The target is a thioesterase from Hydrocarboniphaga effusa, or possibly one domain of it.

Target sequence: MLSLVAEARSRYFASLGYDEDAVEGLATTITDVLWLYKAEAFHGDVLSVEMVADDYNKYGFDLLYRMTRKSDGREIGRGKHGIVFIDLQQRKVARVPPQFRVKADALGN

Starting minibinder, 74 residues: GEDVTYEEAVAAMRERGLRSLERLDESRRRRFFRVELAAGGRLTPLSAAEDGVSYRDRLPPEEARAYLRVLESQ

In silico complex, binder last:
């Protein structure tokens, strides 16, 4: 289940200066997925994938997606990944790193 | 508070997610990070993933409860 969404998520973290497995010394993992399909997209379509971090709690956030076809503006779908931070050494959920929150908030400006 | 069951917390996460997705159309501010990607094949709905929890049983019980407790404070 590789996909445009996984590539988009990788680029989101990269835009903040992170590998999604190394955010301020923490890994990330997906706890839940929600996707609302609106239309089909086909091979060769250029898709605009908009992302925003939202709905923070102590241990994570939702990364929200809105996907539209660039040629006609048709919404293909929207969805979210629930993401939590993990300390792999201790095998425990960890708090959202403050620096991540600072960078994510700045990105949306 | 800390009396929320795992199942109740999962349902709350789902309901909150649905509301947040509905509200995406209400924002006029430019808060999105945008990428442009070429579709490499046909995109179809993720049947189970349209309403899925992928790590429900992967966390130790104490860590799962800590996560669920945080959801209550939202």
């Amino acid at each position: 289940m590789l996909s445009l969404v996984a590539e988009a998520r990788s680029r989101y973290f990269a835009s903040l200066g992170y590998d999604e497995d190394a955010v301020e010394g923490l890994a990330t993992t997906i706890t839940d997925v929600l996707w609302l399909y609106k239309a089909e997209a086909f091979h060769g379509d250029v898709l605009s994938v908009e992302m925003v971090a939202d709905d923070y709690n102590k241990y994570g956030f939702d990364l929200l997606y809105r996907m539209t076809r660039k040629s006609d503006g048709r919404e293909i779908g929207r969805g979210k990944h629930g993401i939590v931070f993990i300390d792999l050494q201790q095998r425990k959920v960890a708090r959202v790193p403050p620096q991540f929150r600072v960078k994510a908030d700045a990105l949306g400006n | 508070g800390e009396d929320v069951t795992y199942e109740e917390a999962v349902a709350a996460m789902r309901e909150r997610g649905l509301r947040s997705l509905e509200r995406l159309d209400e924002s006029r501010r430019r808060r999105f990070f945008r990428v442009e990607l070429a579709a490499g094949g046909r995109l179809t709905p993720l049947s189970a993933a349209e309403d899925g929890v992928s790590y429900r049983d992967r966390l130790p019980p104490e860590e799962a409860r800590a996560y669920l407790r945080v959801l209550e404070s939202q």

The site spans a sheet and its neighboring helices and loops. The binder's first helix lies across the sheet, while its first strand pairs with the target's backbone from G44 to M51. Every structure and outcome here is computed, and none has been confirmed by experiment.

Each mutant is compared with the template, the best design so far. Substitutions are always in the binder.

Do D25→N, E36→F and A66→G raise, lower or preserve binding? D25 forms salt bridges with target R66 and R78, E36 forms one with target K70, and A66 has no steady contact.

Result: They lower predicted binding. The mutant cannot be placed confidently on the target, plausibly because two acids facing positive charges are gone.

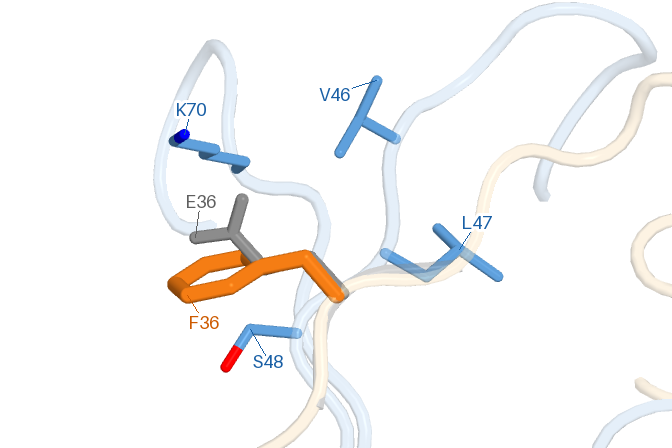
E36→F, with the old side chain gray, the new one orange, and target V46, L47, S48 and K70 blue. Dashes in these pictures mark polar contacts in a single prediction; a bond that most other predictions lack is treated as absent in the text.

What is your call on F33→H, A38→E and Q74→E: keep, cut or indifferent? F33 nestles among target R11, Y12, S15, M51 and L107. A38 grazes target L4, D45 and V46, and Q74 touches target N57.

Result: Cut; predicted binding worsens. No reliable pose emerges. A smaller, polar histidine may suit F33's largely hydrophobic surroundings poorly, though its effect is not isolated.

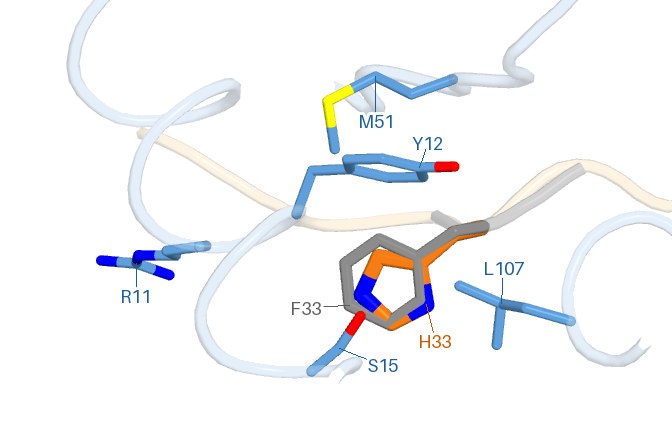
F33→H among target R11, Y12, S15, M51 and L107.

Are L18→K and A49→N a help, a hindrance or neither? L18 rests against target L34, while A49 sits in a loop without a steady partner.

Result: A predicted hindrance. The binder's position becomes uncertain, perhaps because lysine brings a charge to a hydrophobic contact.

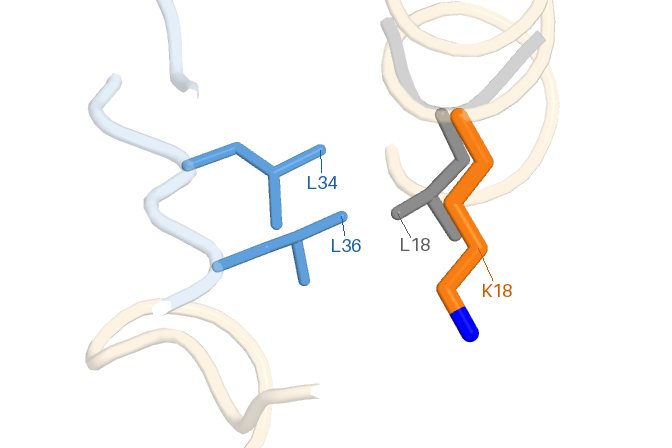
L18→K beside target L34 and L36.

Does binding rise, fall or hold with R16→I, L71→Q and Q74→R? R16, in the first helix, touches target D55. Near the binder's end, L71 brushes target N57 and Q74 lies against it.

Result: Predicted binding holds about level, and the template stays. I16 still touches target D55, while Q71 and R74 have no steady contacts, suggesting that the binder's tip contributes little here.

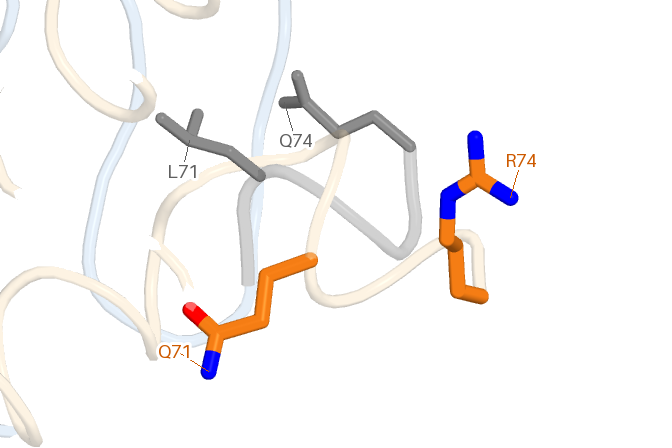
Q74→R and L71→Q, with the old binder laid onto the new pose and no target residue near enough to draw.

Would you keep L24→D and L71→Y, cut them, or be indifferent? L24 lies against target L64 and R78, and its backbone hydrogen-bonds to target R66. L71 only skims target N57.

Result: Cut; modelled binding worsens, with no dependable pose. Aspartate is probably a poor cover for target L64, even with arginines nearby.

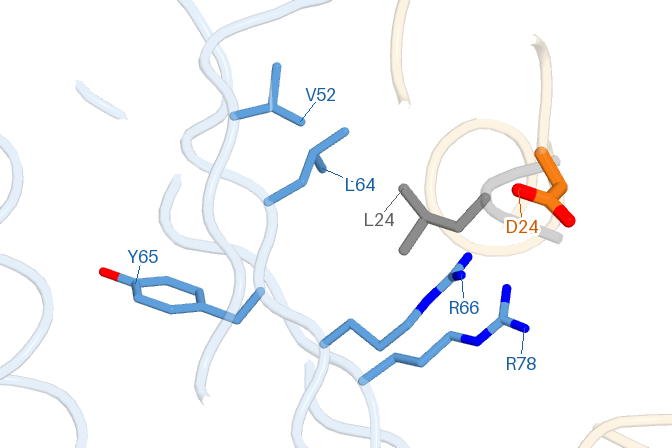
L24→D near target V52, L64, R66 and R78.

What is your verdict on A38→E, T44→P and G52→N: help, hindrance or neither? A38 lightly touches target L4, D45 and V46. In the following loop, T44 grazes target Y37 and G52 has no steady contact.

Result: A help to predicted binding, and this mutant becomes the template. E38 keeps the same light contacts, P44 and N52 make no steady ones, and binder L46 now meets target Y37. Proline may stiffen the loop usefully, but the contacts do not settle the cause. A38→E is evidently tolerable, which deepens suspicion of F33→H earlier.

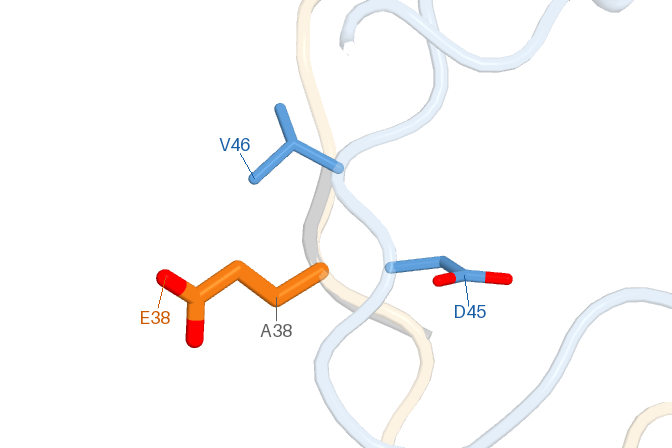
A38→E beside target D45 and V46.

Will L24→F, A39→I and P45→L raise, lower or preserve binding? L24 covers target L64 and R78, A39 pairs with the backbone of target G44 and D45, and P45 now rests on target E40.

Result: They lower predicted binding sharply, leaving no credible placement. All three add bulk, which may crowd the helix contact or the end of the paired strand.

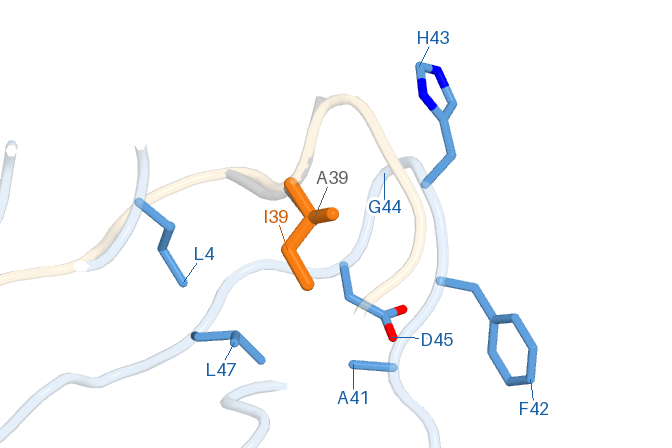
A39→I near target L4, G44, D45 and L47.

Keep, cut or indifferent for V35→S and L43→F? V35 contacts target A8, R11, V49 and M51, pairing with V49's backbone. L43, in a loop, touches target A41 and pairs with its backbone.

Result: Indifferent; predicted binding is about flat, and the template stays. Both backbone pairings survive. S35 trades its packing for a hydrogen bond to target R11, while F43 reaches target M1, V5, Y37, M67 and I76. A gain at one position may offset a loss at the other.

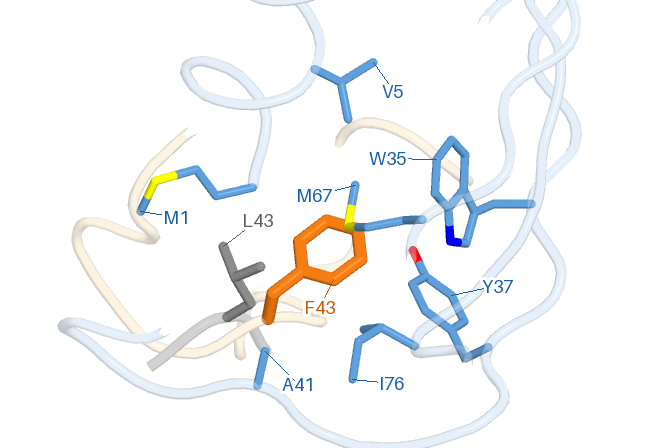
L43→F among target M1, V5, Y37, A41, M67 and I76.

Do L21→W, F32→Y and E50→L help, hinder or do neither? L21 sits against target L34, L36, R78 and G79, and F32 against target E50, M51, V52 and R66. The binder's own E50 has no steady partner.

Result: They hinder predicted binding greatly, and no trustworthy pose remains. Tryptophan may be too large to fit between helix and sheet, though the other substitutions could contribute.

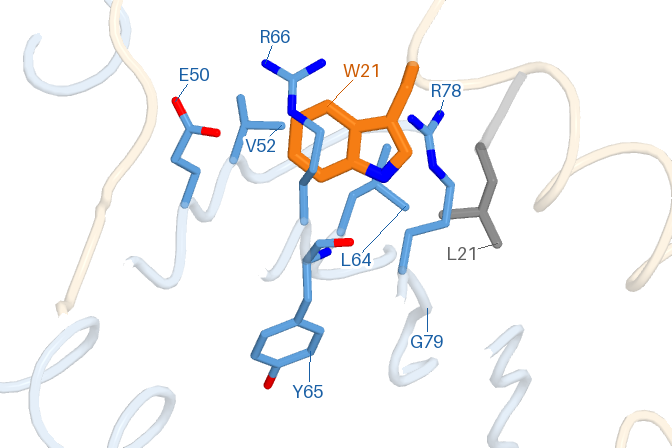
L21→W, laid onto the earlier design's pose, near target L64, R66, R78 and G79.

Is binding raised, lowered or preserved by G41→A, P45→V and R56→E? G41 skims target A41, F42 and H43, and P45 touches target E40. R56, in the second strand, has no steady contact.

Result: Lowered, in the prediction. Binder A41 keeps the light contacts, V45 meets target A39 and E40, and E56 reaches target V33, but binder Y67 loses a hydrogen bond to target T31. That loss may matter, although the contacts offer no clear explanation.

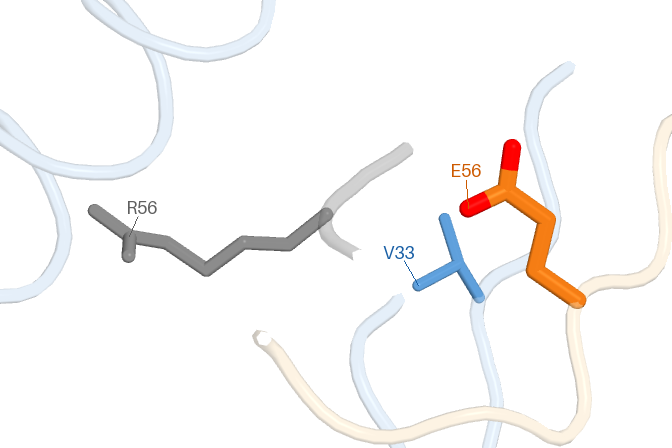
R56→E beside target V33, with the old binder laid onto the new pose.

How would you call R31→M and V35→S: keep, cut or indifferent? R31, in a loop, lies against target G108 and N109. V35 fills the space among target A8, R11, V49 and M51.

Result: Cut; predicted binding is far worse, with no settled pose. Serine was tolerated alongside L43→F, so either that phenylalanine compensated for it, or losing R31 is costly, or both.

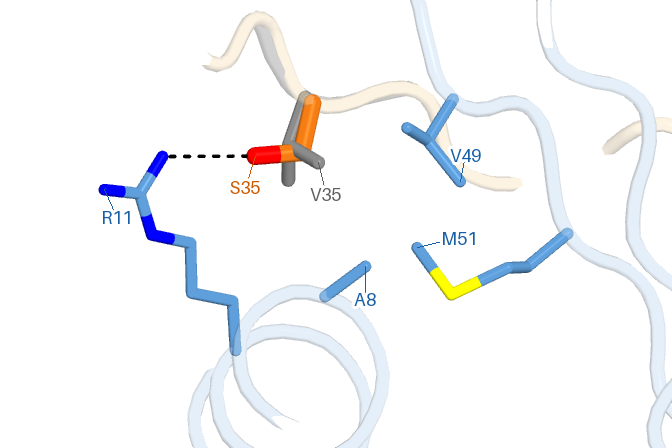
V35→S among target A8, R11, V49 and M51.

Would S20→D and L24→N be a help, a hindrance or neither? S20 hydrogen-bonds to target D55 and touches target L64, which L24 also covers along with target R78.

Result: A large predicted hindrance. The binder finds no convincing position. D20 may repel target D55, and N24 gives up hydrophobic surface. Every mutant replacing L24 so far has suffered, though always with other substitutions present.

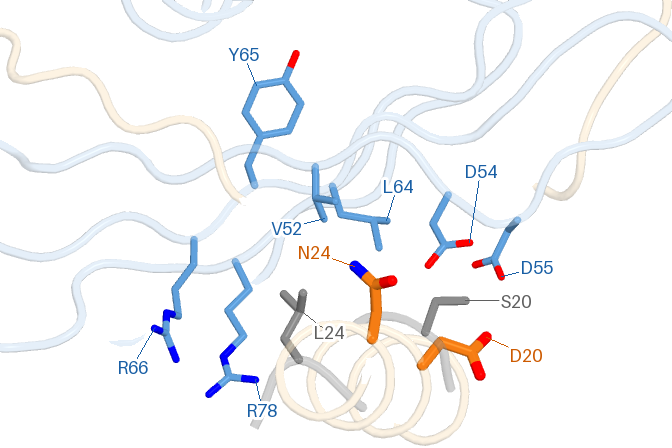
L24→N and S20→D near target D54, D55, L64, R66 and R78.

Should L18→F, Y55→V and Y67→H raise, lower or preserve binding? L18 contacts target L34 and L36, and Y55 grazes target V33. Y67, in the second helix, lies against target T31 and V84 and hydrogen-bonds to that threonine.

Result: They lower computed binding. F18 keeps both leucine contacts, but V55 and H67 have no steady partners, and binder P45 leaves target E40. Losing the tyrosine contacts seems the likeliest cause.

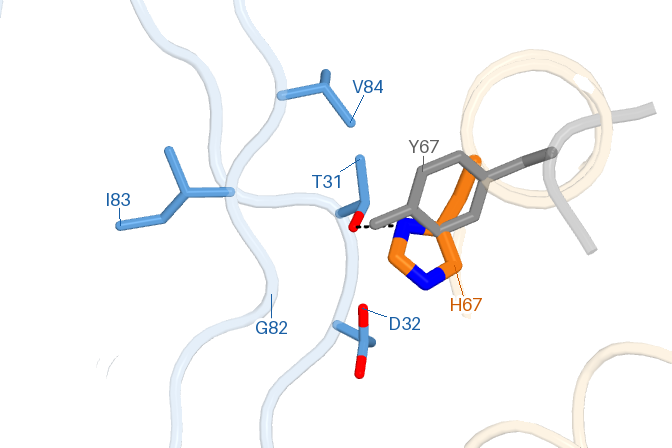
Y67→H near target T31, D32 and V84.

Are L37→I and G41→S worth keeping, worth cutting, or indifferent? L37 rests on target L4, E7 and A8 and pairs with the backbone of target L47. G41 brushes target A41, F42 and H43.

Result: Indifferent; expected binding is roughly flat, and the template stays. Both new residues repeat the old contacts, and small gains elsewhere on the strand make no evident difference. Isoleucine apparently supplies what leucine did.

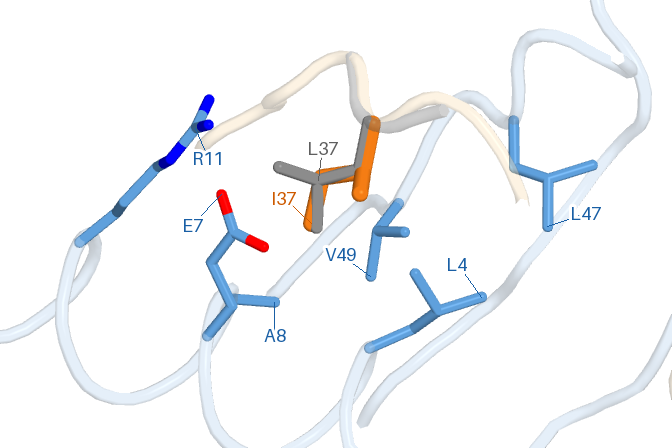
L37→I among target L4, E7, A8 and L47.

Help, hindrance or neither for L37→P, L46→E and E50→S? L37 meets the target helix at L4, E7 and A8 and pairs with target L47. L46 touches target Y37, and binder E50 has no steady contact.

Result: A severe hindrance to predicted binding, with no reliable pose. Unlike leucine or isoleucine, proline has no backbone amide hydrogen and fits strands poorly, so it probably disrupts the pairing.

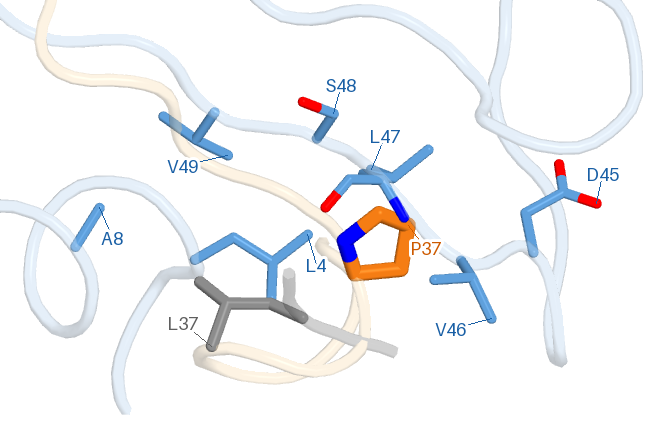
L37→P, laid onto the earlier design's pose, near target L4, A8, L47 and V49.

Do P45→V, S54→E and R58→F raise binding, lower it or preserve it? P45 touches target E40. Neither S54, in the second strand, nor R58, just beyond it, has a steady contact.

Result: They raise predicted binding, and this mutant becomes the template. V45 meets target A39 and E40. E54 pairs with the backbone of target W35 and hydrogen-bonds to target Y37. F58 covers target I30 through V33 and pairs with the backbone of target T31. The second strand appears to have zipped onto the target's sheet. Since P45→V also appeared in a losing mutant, the other two are likelier contributors, though neither is isolated.

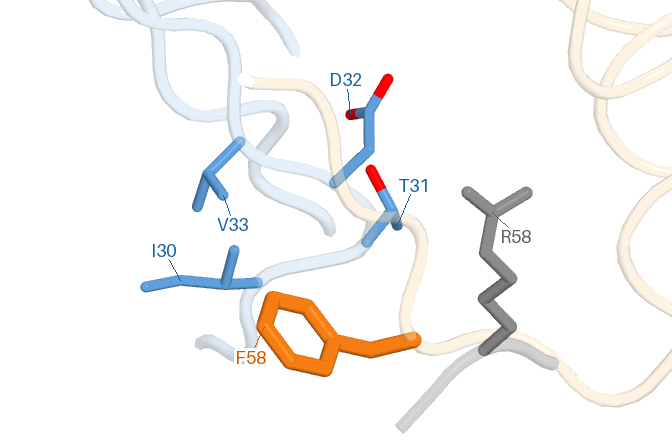
R58→F beside target I30, T31, D32 and V33.

What do you say to L46→R and R56→I: keep, cut or indifferent? L46 lies against target Y37, and R56 now pairs with the backbone of target V33.

Result: Keep; predicted binding improves, and both carry forward. R46 has no steady contact, and I56 retains the pairing. Binder L21 gains target L64 and binder Y67 gains target N57, while binder F58 loses target D32. Isoleucine's preference for strands may steady the pairing, but the contacts alone do not explain the gain.

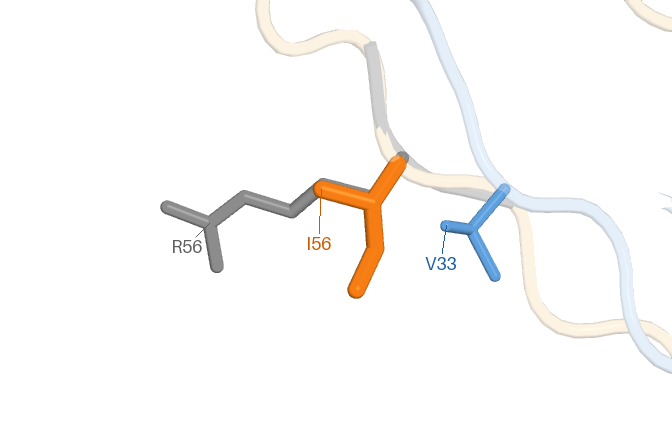
R56→I beside target V33.

This mutant is the best design overall, with a confident modelled interface and far better predicted binding than the start. It carries A38→E, T44→P, P45→V, L46→R, G52→N, S54→E, R56→I and R58→F.

Final sequence: GEDVTYEEAVAAMRERGLRSLERLDESRRRRFFRVELEAGGRLPVRSAAEDNVEYIDFLPPEEARAYLRVLESQ

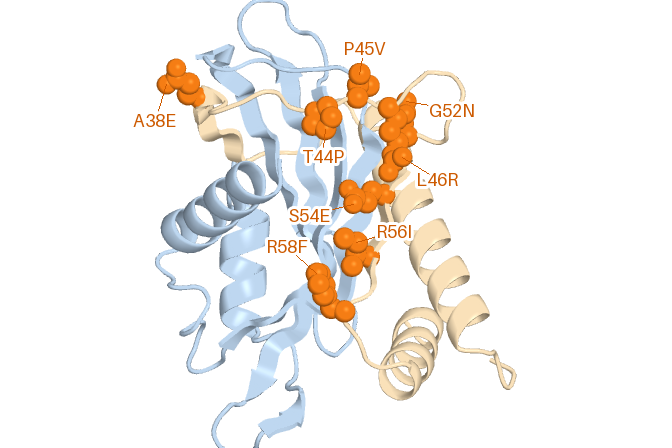
The final complex, with the target pale blue, the binder pale orange, and side chains that differ from the start as orange spheres.

What, then, does this target want? The predictions favor backbone pairing along two stretches: binder residues 33 to 43 with target M51 back to A41, and binder residues 52 to 58 with target Y37 back to T31. Along the first, they favor phenylalanine at 33, valine at 35, leucine or isoleucine at 37 and a small residue at 39. Along the second, they favor E54 to hydrogen-bond with target Y37, a strand-forming I56, and an aromatic F58 over target I30 and V33.

On the binder's helices, they favor leucines at 18, 21 and 24 over target L34, L36 and L64, a small hydrogen-bonding residue at 20, and tyrosine at 67. Binder D25, R34 and E36 supply opposite charges to target R78, E50 and K70, respectively.

Because substitutions came in groups, these individual preferences remain inferences. Taken together, the predictions argue against proline within a paired strand, charge or much extra bulk at the helix's leucines, an acid facing target D55, and stripping away salt bridges.